The starting design is an 83-residue minibinder that lays its first strand along a strand of a bacterial amino acid-binding protein, with its other strands and first helix adding contacts around that pairing. The target sequence may represent just one domain of the protein.

Target: MKDICLVQNNRPSLLVDIGLTLGKVGVNIEGLSHSSVDELAIVHFLVEDVQVAVDALAEIGIESAVVSDVFVFDKDAENVTGKSGSFGQICNTLVEHNLTIKFGYPAENNRFVFGIDDIEKATELLSSVS

Starting design: SKAAIIARNKARLRAAAEKYGDSAKDALKEVLDFLDGDDSDKRDFDQAHAFKDVDGGVTTHTLVVLYWDKKTNTLAAYKVTFS

Modelled complex:
Amino acid sequence: MKDICLVQNNRPSLLVDIGLTLGKVGVNIEGLSHSSVDELAIVHFLVEDVQVAVDALAEIGIESAVVSDVFVFDKDAENVTGKSGSFGQICNTLVEHNLTIKFGYPAENNRFVFGIDDIEKATELLSSVS
Amino acid sequence: SKAAIIARNKARLRAAAEKYGDSAKDALKEVLDFLDGDDSDKRDFDQAHAFKDVDGGVTTHTLVVLYWDKKTNTLAAYKVTFS
């Protein structure tokens, strides 16, 4: 799975257009983040079929998607689902080891997505499953 | 490294601008100069983007560089829009 980052002029229907467009081609959005810088919307989302997603979005004029590898933390696999404070502990581990969290958002099946500068190191620190 | 991020962003912006030919030339120069500018050491560059918008039959193109402004500790955008 990979992150797709879109930057567009913000508009009320932006997330509607993304979601319906990807739905038509059978692409599931497994997690999403929306934020703003001035009049620009920044949208990150997680998909399995990156090329299908990119091609579908290009048809509605979203032509420049930036694809990134991410660290996907599986709360169920690491036995921390529903444990209060565990997210803070995970972020502290990353920061104490000099990793930079560039973005993050929750994903389906009790996962959390980290855009991070060293995925391999994050995996070594936080994943008991390799 | 910072140099690797700048090189990657330049490559993305050049690739996007090639699609539009000569109409993108001035906009591309502006964003490339921003990446090389004097204040670049005060910025942590994130990703470069390009997008198209069509409104009322008018097409515009935008080149964007996202960056963390170390001076203000905020996410910022440098953008150039052209037709």

The backbone of binder A50 hydrogen-bonds to target S64. On either side, binder H49 and F51 cover a largely nonpolar patch that includes target C5, V7, L40 and V66, while binder V64, L66 and L75 meet target L40, I42 and V37, respectively. Polar links run from binder Y20 and K52 to target E63, from binder D53 to target N9, and from binder K79 to target E39.

All structures and effects on binding here are computed rather than measured, and may be mistaken. Mutations always refer to the binder, and each mutant is built on and compared with the current lead, initially the starting design.

The first mutant, F51E+D53N, changes the ring lying against target V7, Q8, N9 and L40, and the aspartate bonded to target N9. It is expected to reduce affinity sharply, and the binder can no longer be placed reliably. Putting a charge against valine and leucine is a likely cause, though D53N may contribute.

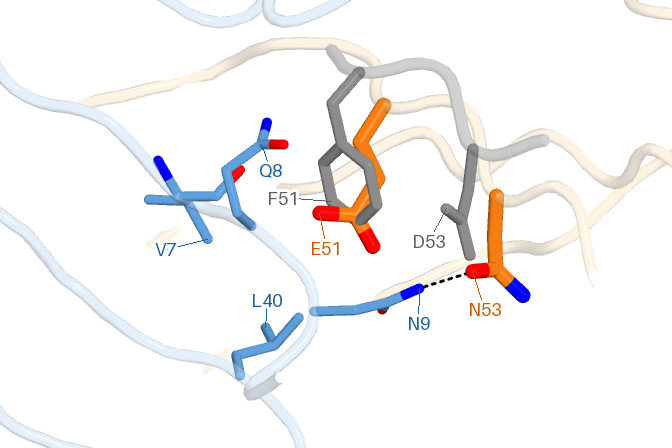
F51E+D53N, with old side chains in gray, new ones in orange, and target V7, Q8, N9 and L40 in blue. Throughout, dashed lines are the polar contacts of just the one model drawn; the text counts only contacts that most of the models share.

F51W+A77I enlarges the same ring along with an alanine that only grazes target V37 and L40. A large reduction in affinity is expected, with no dependable docking arrangement. There may be too little room for two bulkier side chains near target L40.

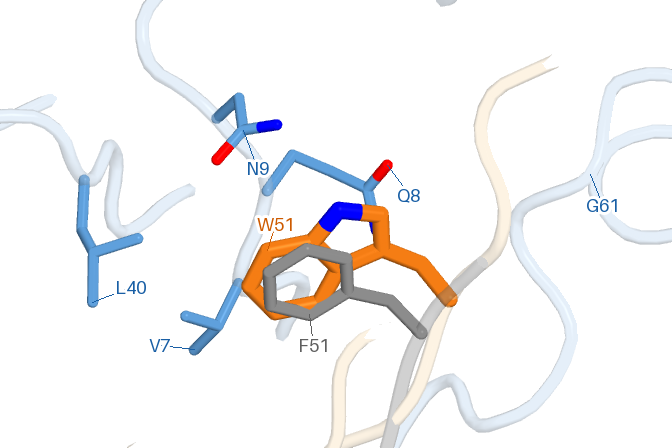
F51W beside target V7, Q8, N9, L40 and G61.

H49F+L75K replaces a histidine resting on target C5, V7 and V66 and a leucine touching target V37. The pair is expected to enhance affinity and becomes the current lead. Binder F49 keeps the histidine's partners and adds target L6, and K75 still reaches target V37, although binder K52 loses its salt bridge to target E63. A fully nonpolar ring plausibly suits this patch better than histidine.

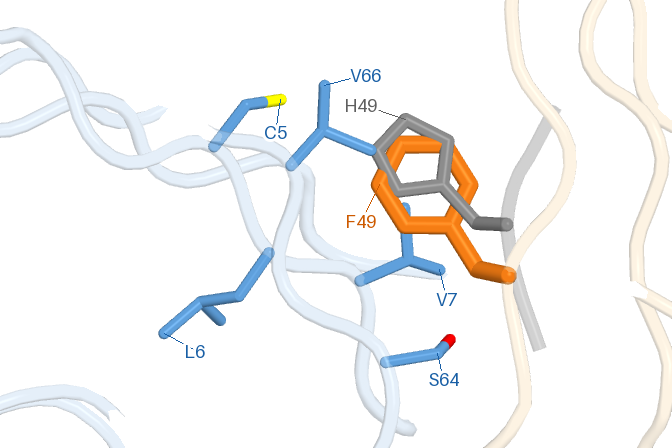
H49F among target C5, L6, V7, S64 and V66.

In K75I+A77V, branched side chains replace the lysine on target V37 and the alanine at the fringe of target V37, D38 and L40. Expected affinity is greatly reduced, and no trustworthy complex emerges. As with A77I, crowding at binder position 77 is a possibility.

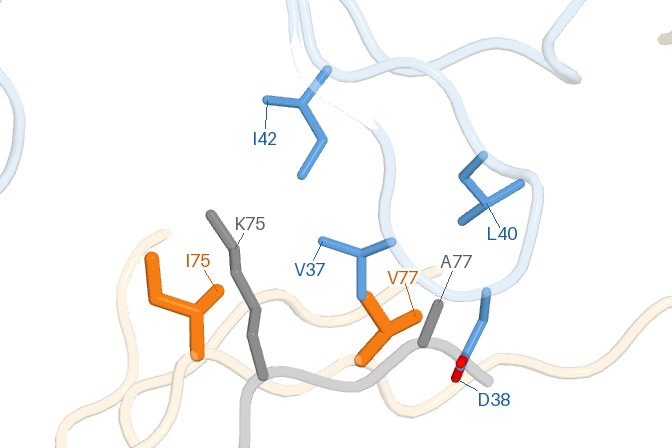
K75I+A77V near target V37, D38, L40 and I42.

Q47L+F49H alters the glutamine against target V66 and the phenylalanine spanning target C5, L6, V7 and V66. This is expected to reduce affinity. Binder L47 still meets target V66, but H49 retains only target V7, and binder Y20 loses its hydrogen bond to target E63. Poorer coverage of the nonpolar patch may be responsible.

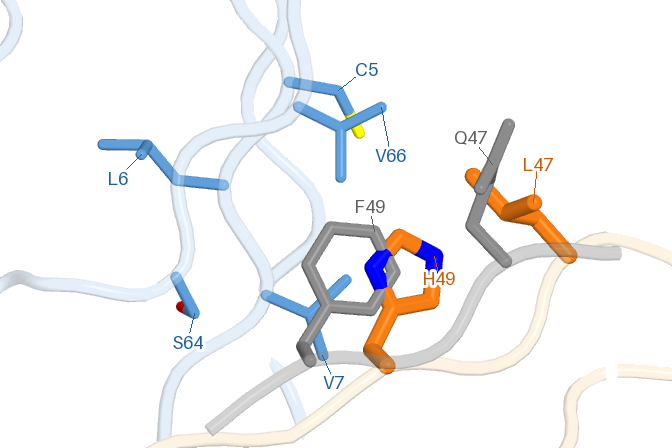
Q47L+F49H with target C5, L6, V7, S64 and V66.

F49Y+F51I changes both central rings, one over target C5, L6, V7 and V66, the other over target V7, Q8, N9 and L40. The prediction is a steep reduction in affinity. Binder Y49 misses target L6, and I51 misses target N9 and L40. Hydrogen bonds to target E63 and N9 also disappear, though binder K79 gains a salt bridge to target D38. Isoleucine probably cannot span the surface that phenylalanine covers.

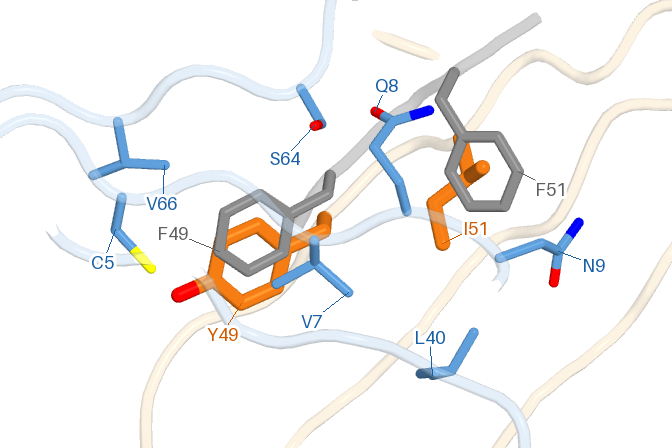
F49Y+F51I facing target C5, V7, Q8, N9, L40 and V66.

K52A+K79A trims two lysines: the first touches target G61 and shares a backbone hydrogen bond with it, while the second lies along target E39 and L40 and pairs with the glutamate's charge. It is expected to reduce affinity substantially. Binder A52 only skims target Q8 and G61, and A79 has no lasting partner. Binder R12 gains target V66, but the links from Y20 to target E63 and from F49 to target L6 go. Removing both long side chains seems to loosen the rim of the interface.

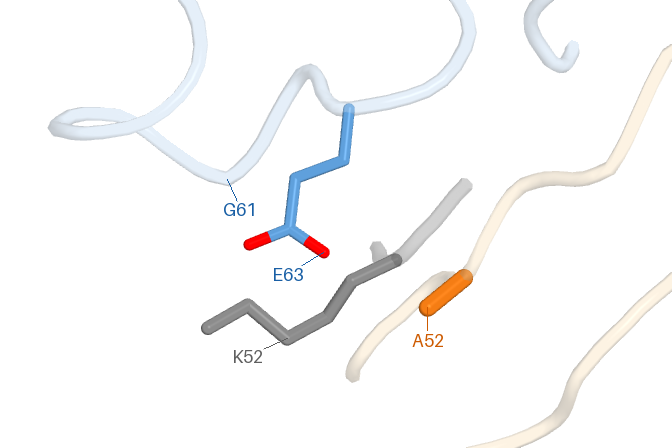
K52A next to target G61 and E63.

Q47L+F51W revisits the glutamine on target V66 and the ring on target V7, Q8, N9 and L40. Reduced affinity is expected. Binder L47 keeps its contact, but W51 lacks target N9 and binder K79 leaves target L40, even as R12 bonds to the backbone of target S64 and K52 regains target E63. Tryptophan can apparently be accommodated, perhaps at the cost of displacing its neighbors.

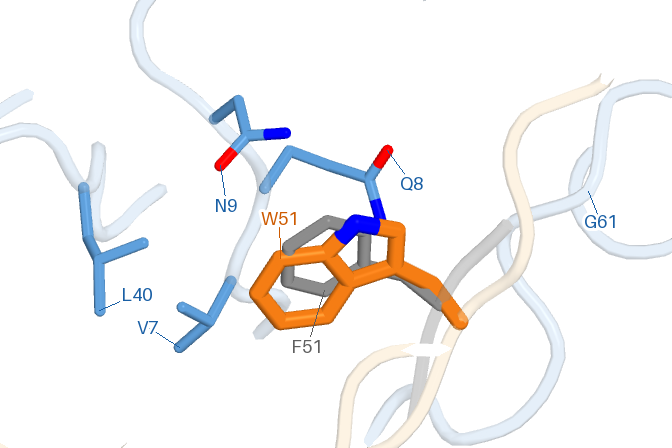
F51W set against target V7, Q8, N9, L40 and G61.

F51I+K52L puts aliphatic residues in place of that same ring and the lysine beside target G61. The mutant is expected to reduce affinity severely, and its position on the target is uncertain. The short reach of isoleucine seen earlier may matter again, but K52L cannot be judged separately.

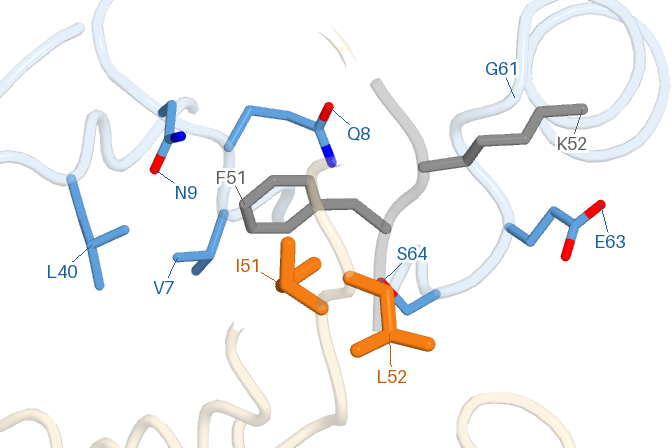
F51I+K52L amid target V7, Q8, N9, L40, G61 and E63.

A48M+F51Q lengthens an alanine that scarcely meets target S64 and V66 and swaps the ring over target V7 and L40 for an amide. Predicted affinity falls far below that of the current lead, with no well-defined binding mode. Loss of the aromatic surface is the simplest reading.

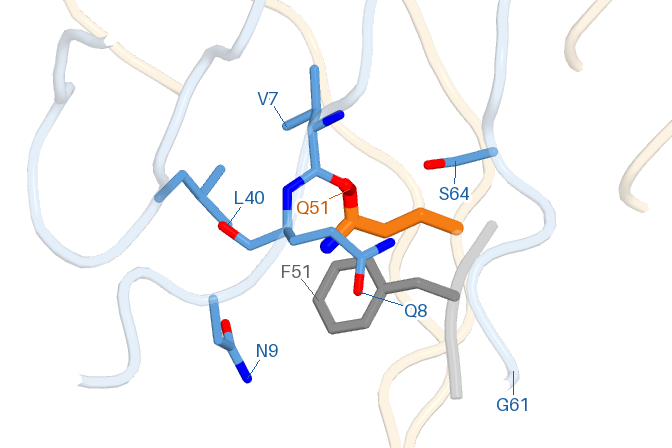
F51Q near target V7, Q8, N9 and L40.

F49Y+K79A adds a hydroxyl to the ring on target C5, L6, V7 and V66 and removes the lysine at target E39 and L40. Together they are expected to reduce affinity. Binder Y49 again misses target L6 and A79 holds nothing steadily, although R12 picks up target V66. The penalty is milder than when these mutations accompany F51I or K52A, suggesting that those two carry costs of their own.

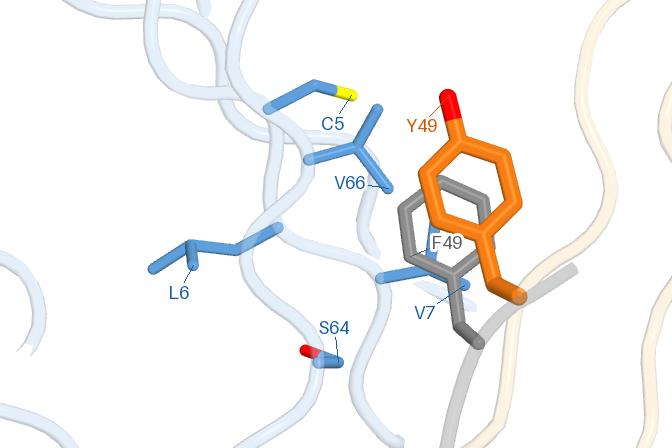
F49Y over target C5, L6, V7, S64 and V66.

A50L+A77L enlarges two alanines, one paired through its backbone with target S64 and one just brushing target V37, D38 and L40. A major reduction in affinity is expected, and the complex cannot be modelled with confidence. Bulk at binder position 77 is again suspect, though L50 could also disturb the strand pairing.

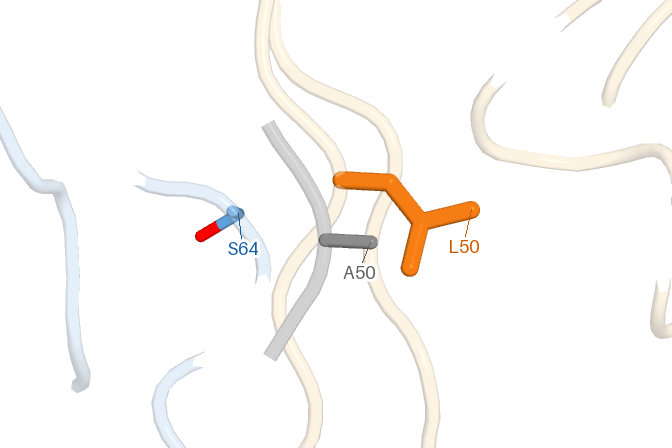
A50L alongside target S64.

K52E+V64A reverses the charge beside target G61 and shortens the valine against target L40. This is expected to reduce affinity strongly. Binder E52 keeps its hold on target G61 but sits near the like charge of target E63, and A64 hardly reaches target L40. Repulsion and lost packing probably outweigh a new contact between binder R12 and target V66.

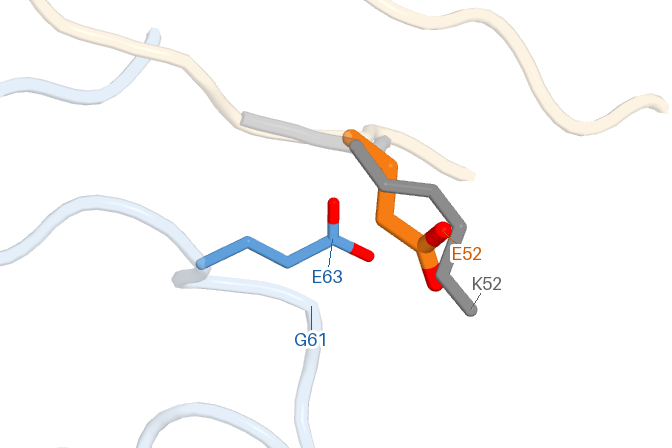
K52E with target G61 and E63.

K52N+D53E exchanges the lysine at target G61 for an amide and extends the acid bonded to target N9. Enhanced affinity is expected, and both mutations join the current lead. Binder N52 retains target G61 while touching and hydrogen-bonding target E63, which also gains contacts from binder Y20 and H61. Binder E53 keeps the bond to target N9, lies against it and forms a salt bridge with target R11. The amide may let several partners gather around target E63, while the longer acid adds reach.

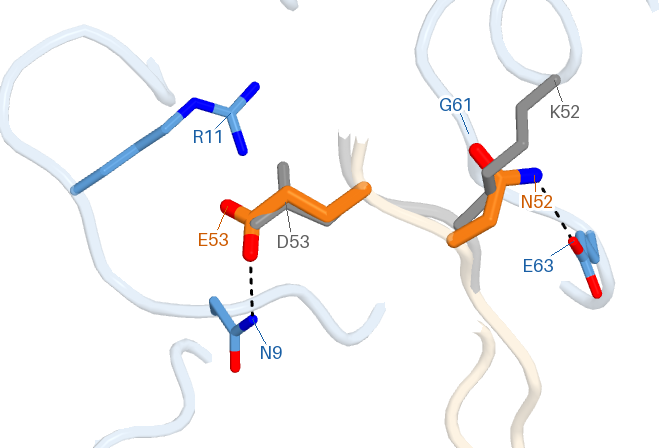
K52N+D53E among target N9, R11, G61 and E63.

A50G+N52R changes the alanine whose backbone now pairs with target E63 and S64, and the asparagine at target G61 and E63. It is expected to reduce affinity by a wide margin. Binder R52 makes a salt bridge with target E63, yet G50 bonds only to target S64, and target E63 loses its packing with binder Y20 and its bond to H61. Glycine may slacken the strand, and arginine may crowd out the other partners.

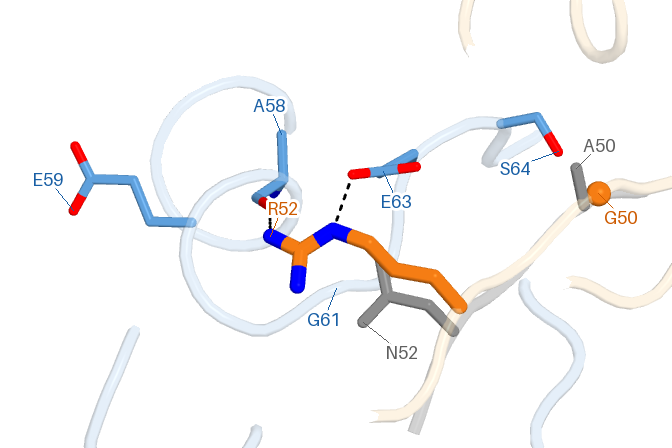
A50G+N52R beside target A58, E59, G61, E63 and S64.

A50S+F51D introduces polar groups at that strand-pairing alanine and at the ring covering target V7, Q8, N9 and L40. Affinity is predicted to be much reduced, and no reliable placement is found. As with F51E, an acid is probably a poor match for this nonpolar surface.

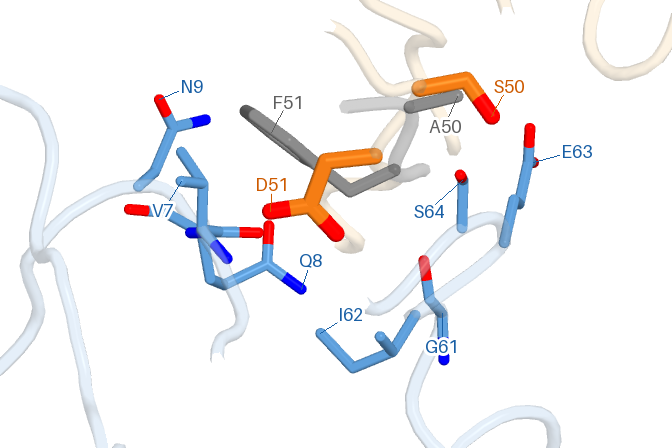
A50S+F51D laid onto the earlier design's pose, with target V7, Q8, N9, E63 and S64.

Y20H+K75L replaces the helix tyrosine that touches and hydrogen-bonds target E63, and restores leucine where lysine now meets target V37 and I42. The combination is expected to enhance affinity and is carried forward as the current lead. Binder H20 keeps the hydrogen bond, and L75 contacts target V37. Neither gains a partner, so the contacts do not explain the result.

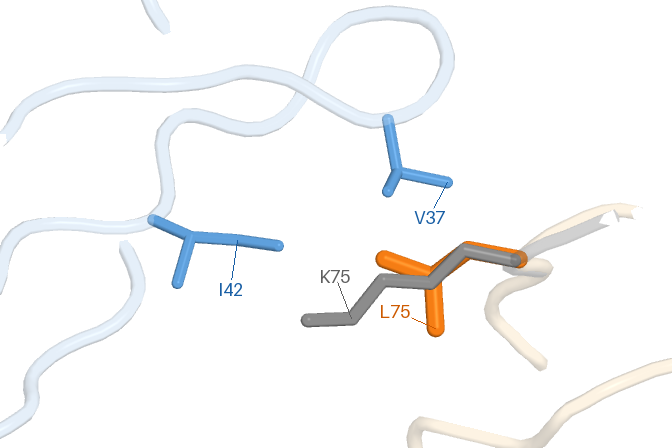
K75L near target V37 and I42.

H20Y+F49H reverts the histidine bonded to target E63 and the ring on target C5, L6, V7 and V66. The expected effect is reduced affinity. Binder Y20 bonds to and rests against target E63, H49 keeps the phenylalanine's partners, and R12 gains a hydrogen bond to target S64. No lost contact accounts for this, but burying a more polar ring may be costly, consistent with the other exchanges of histidine and phenylalanine here.

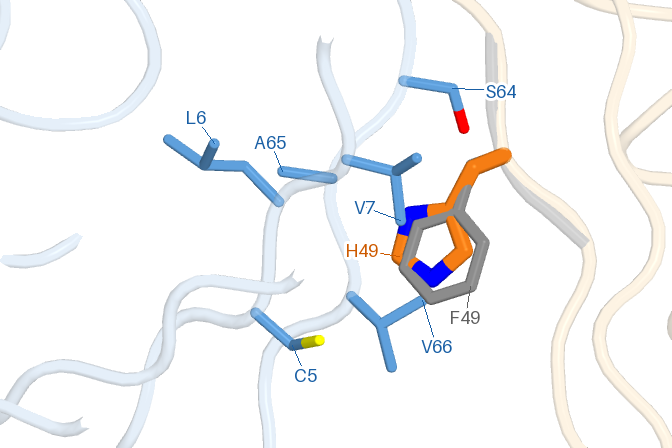
F49H against target C5, L6, V7, S64, A65 and V66.

The best design overall is the lead produced by Y20H+K75L. It differs from the start by Y20H+H49F+K52N+D53E, since position 75 has returned to leucine. Its interface is modelled with confidence, and its expected affinity is greatly enhanced over the starting design.

Final design: SKAAIIARNKARLRAAAEKHGDSAKDALKEVLDFLDGDDSDKRDFDQAFAFNEVDGGVTTHTLVVLYWDKKTNTLAAYKVTFS

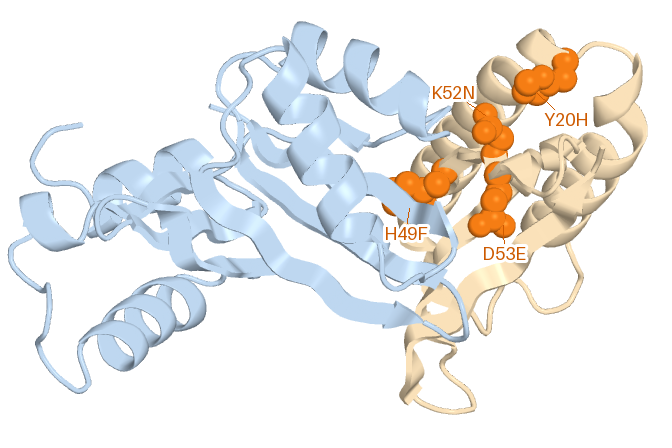
The final complex, with the target in pale blue, the binder in pale orange and the side chains that differ from the start as orange spheres.

The predictions favor a binder strand that pairs with the backbone of target E63 and S64 through A50, flanked by two phenylalanines. Binder F49 covers target C5, L6, V7 and V66, and F51 covers target V7, Q8, N9 and L40. Nonpolar binder V64, L66 and L75 extend this core across target L40, I42 and V37, with Q47 against target V66.

At the rim, they favor hydrogen-bonding side chains around target E63, supplied by binder H20, N52 and H61, with K19 bonding to its backbone. They also favor binder K79 opposite target E39, and binder E53 at target N9, although the salt bridge to target R11 does not appear in the final model.

Because every mutant carries two mutations, these individual preferences remain inferences. The clearest thing to avoid is replacing binder F51, as every mutant that does so lowers predicted affinity. The predictions also argue against histidine or tyrosine at binder position 49, replacing A50, enlarging A77, trimming positions 52, 64 or 79 to alanine, and placing an acid next to target E63.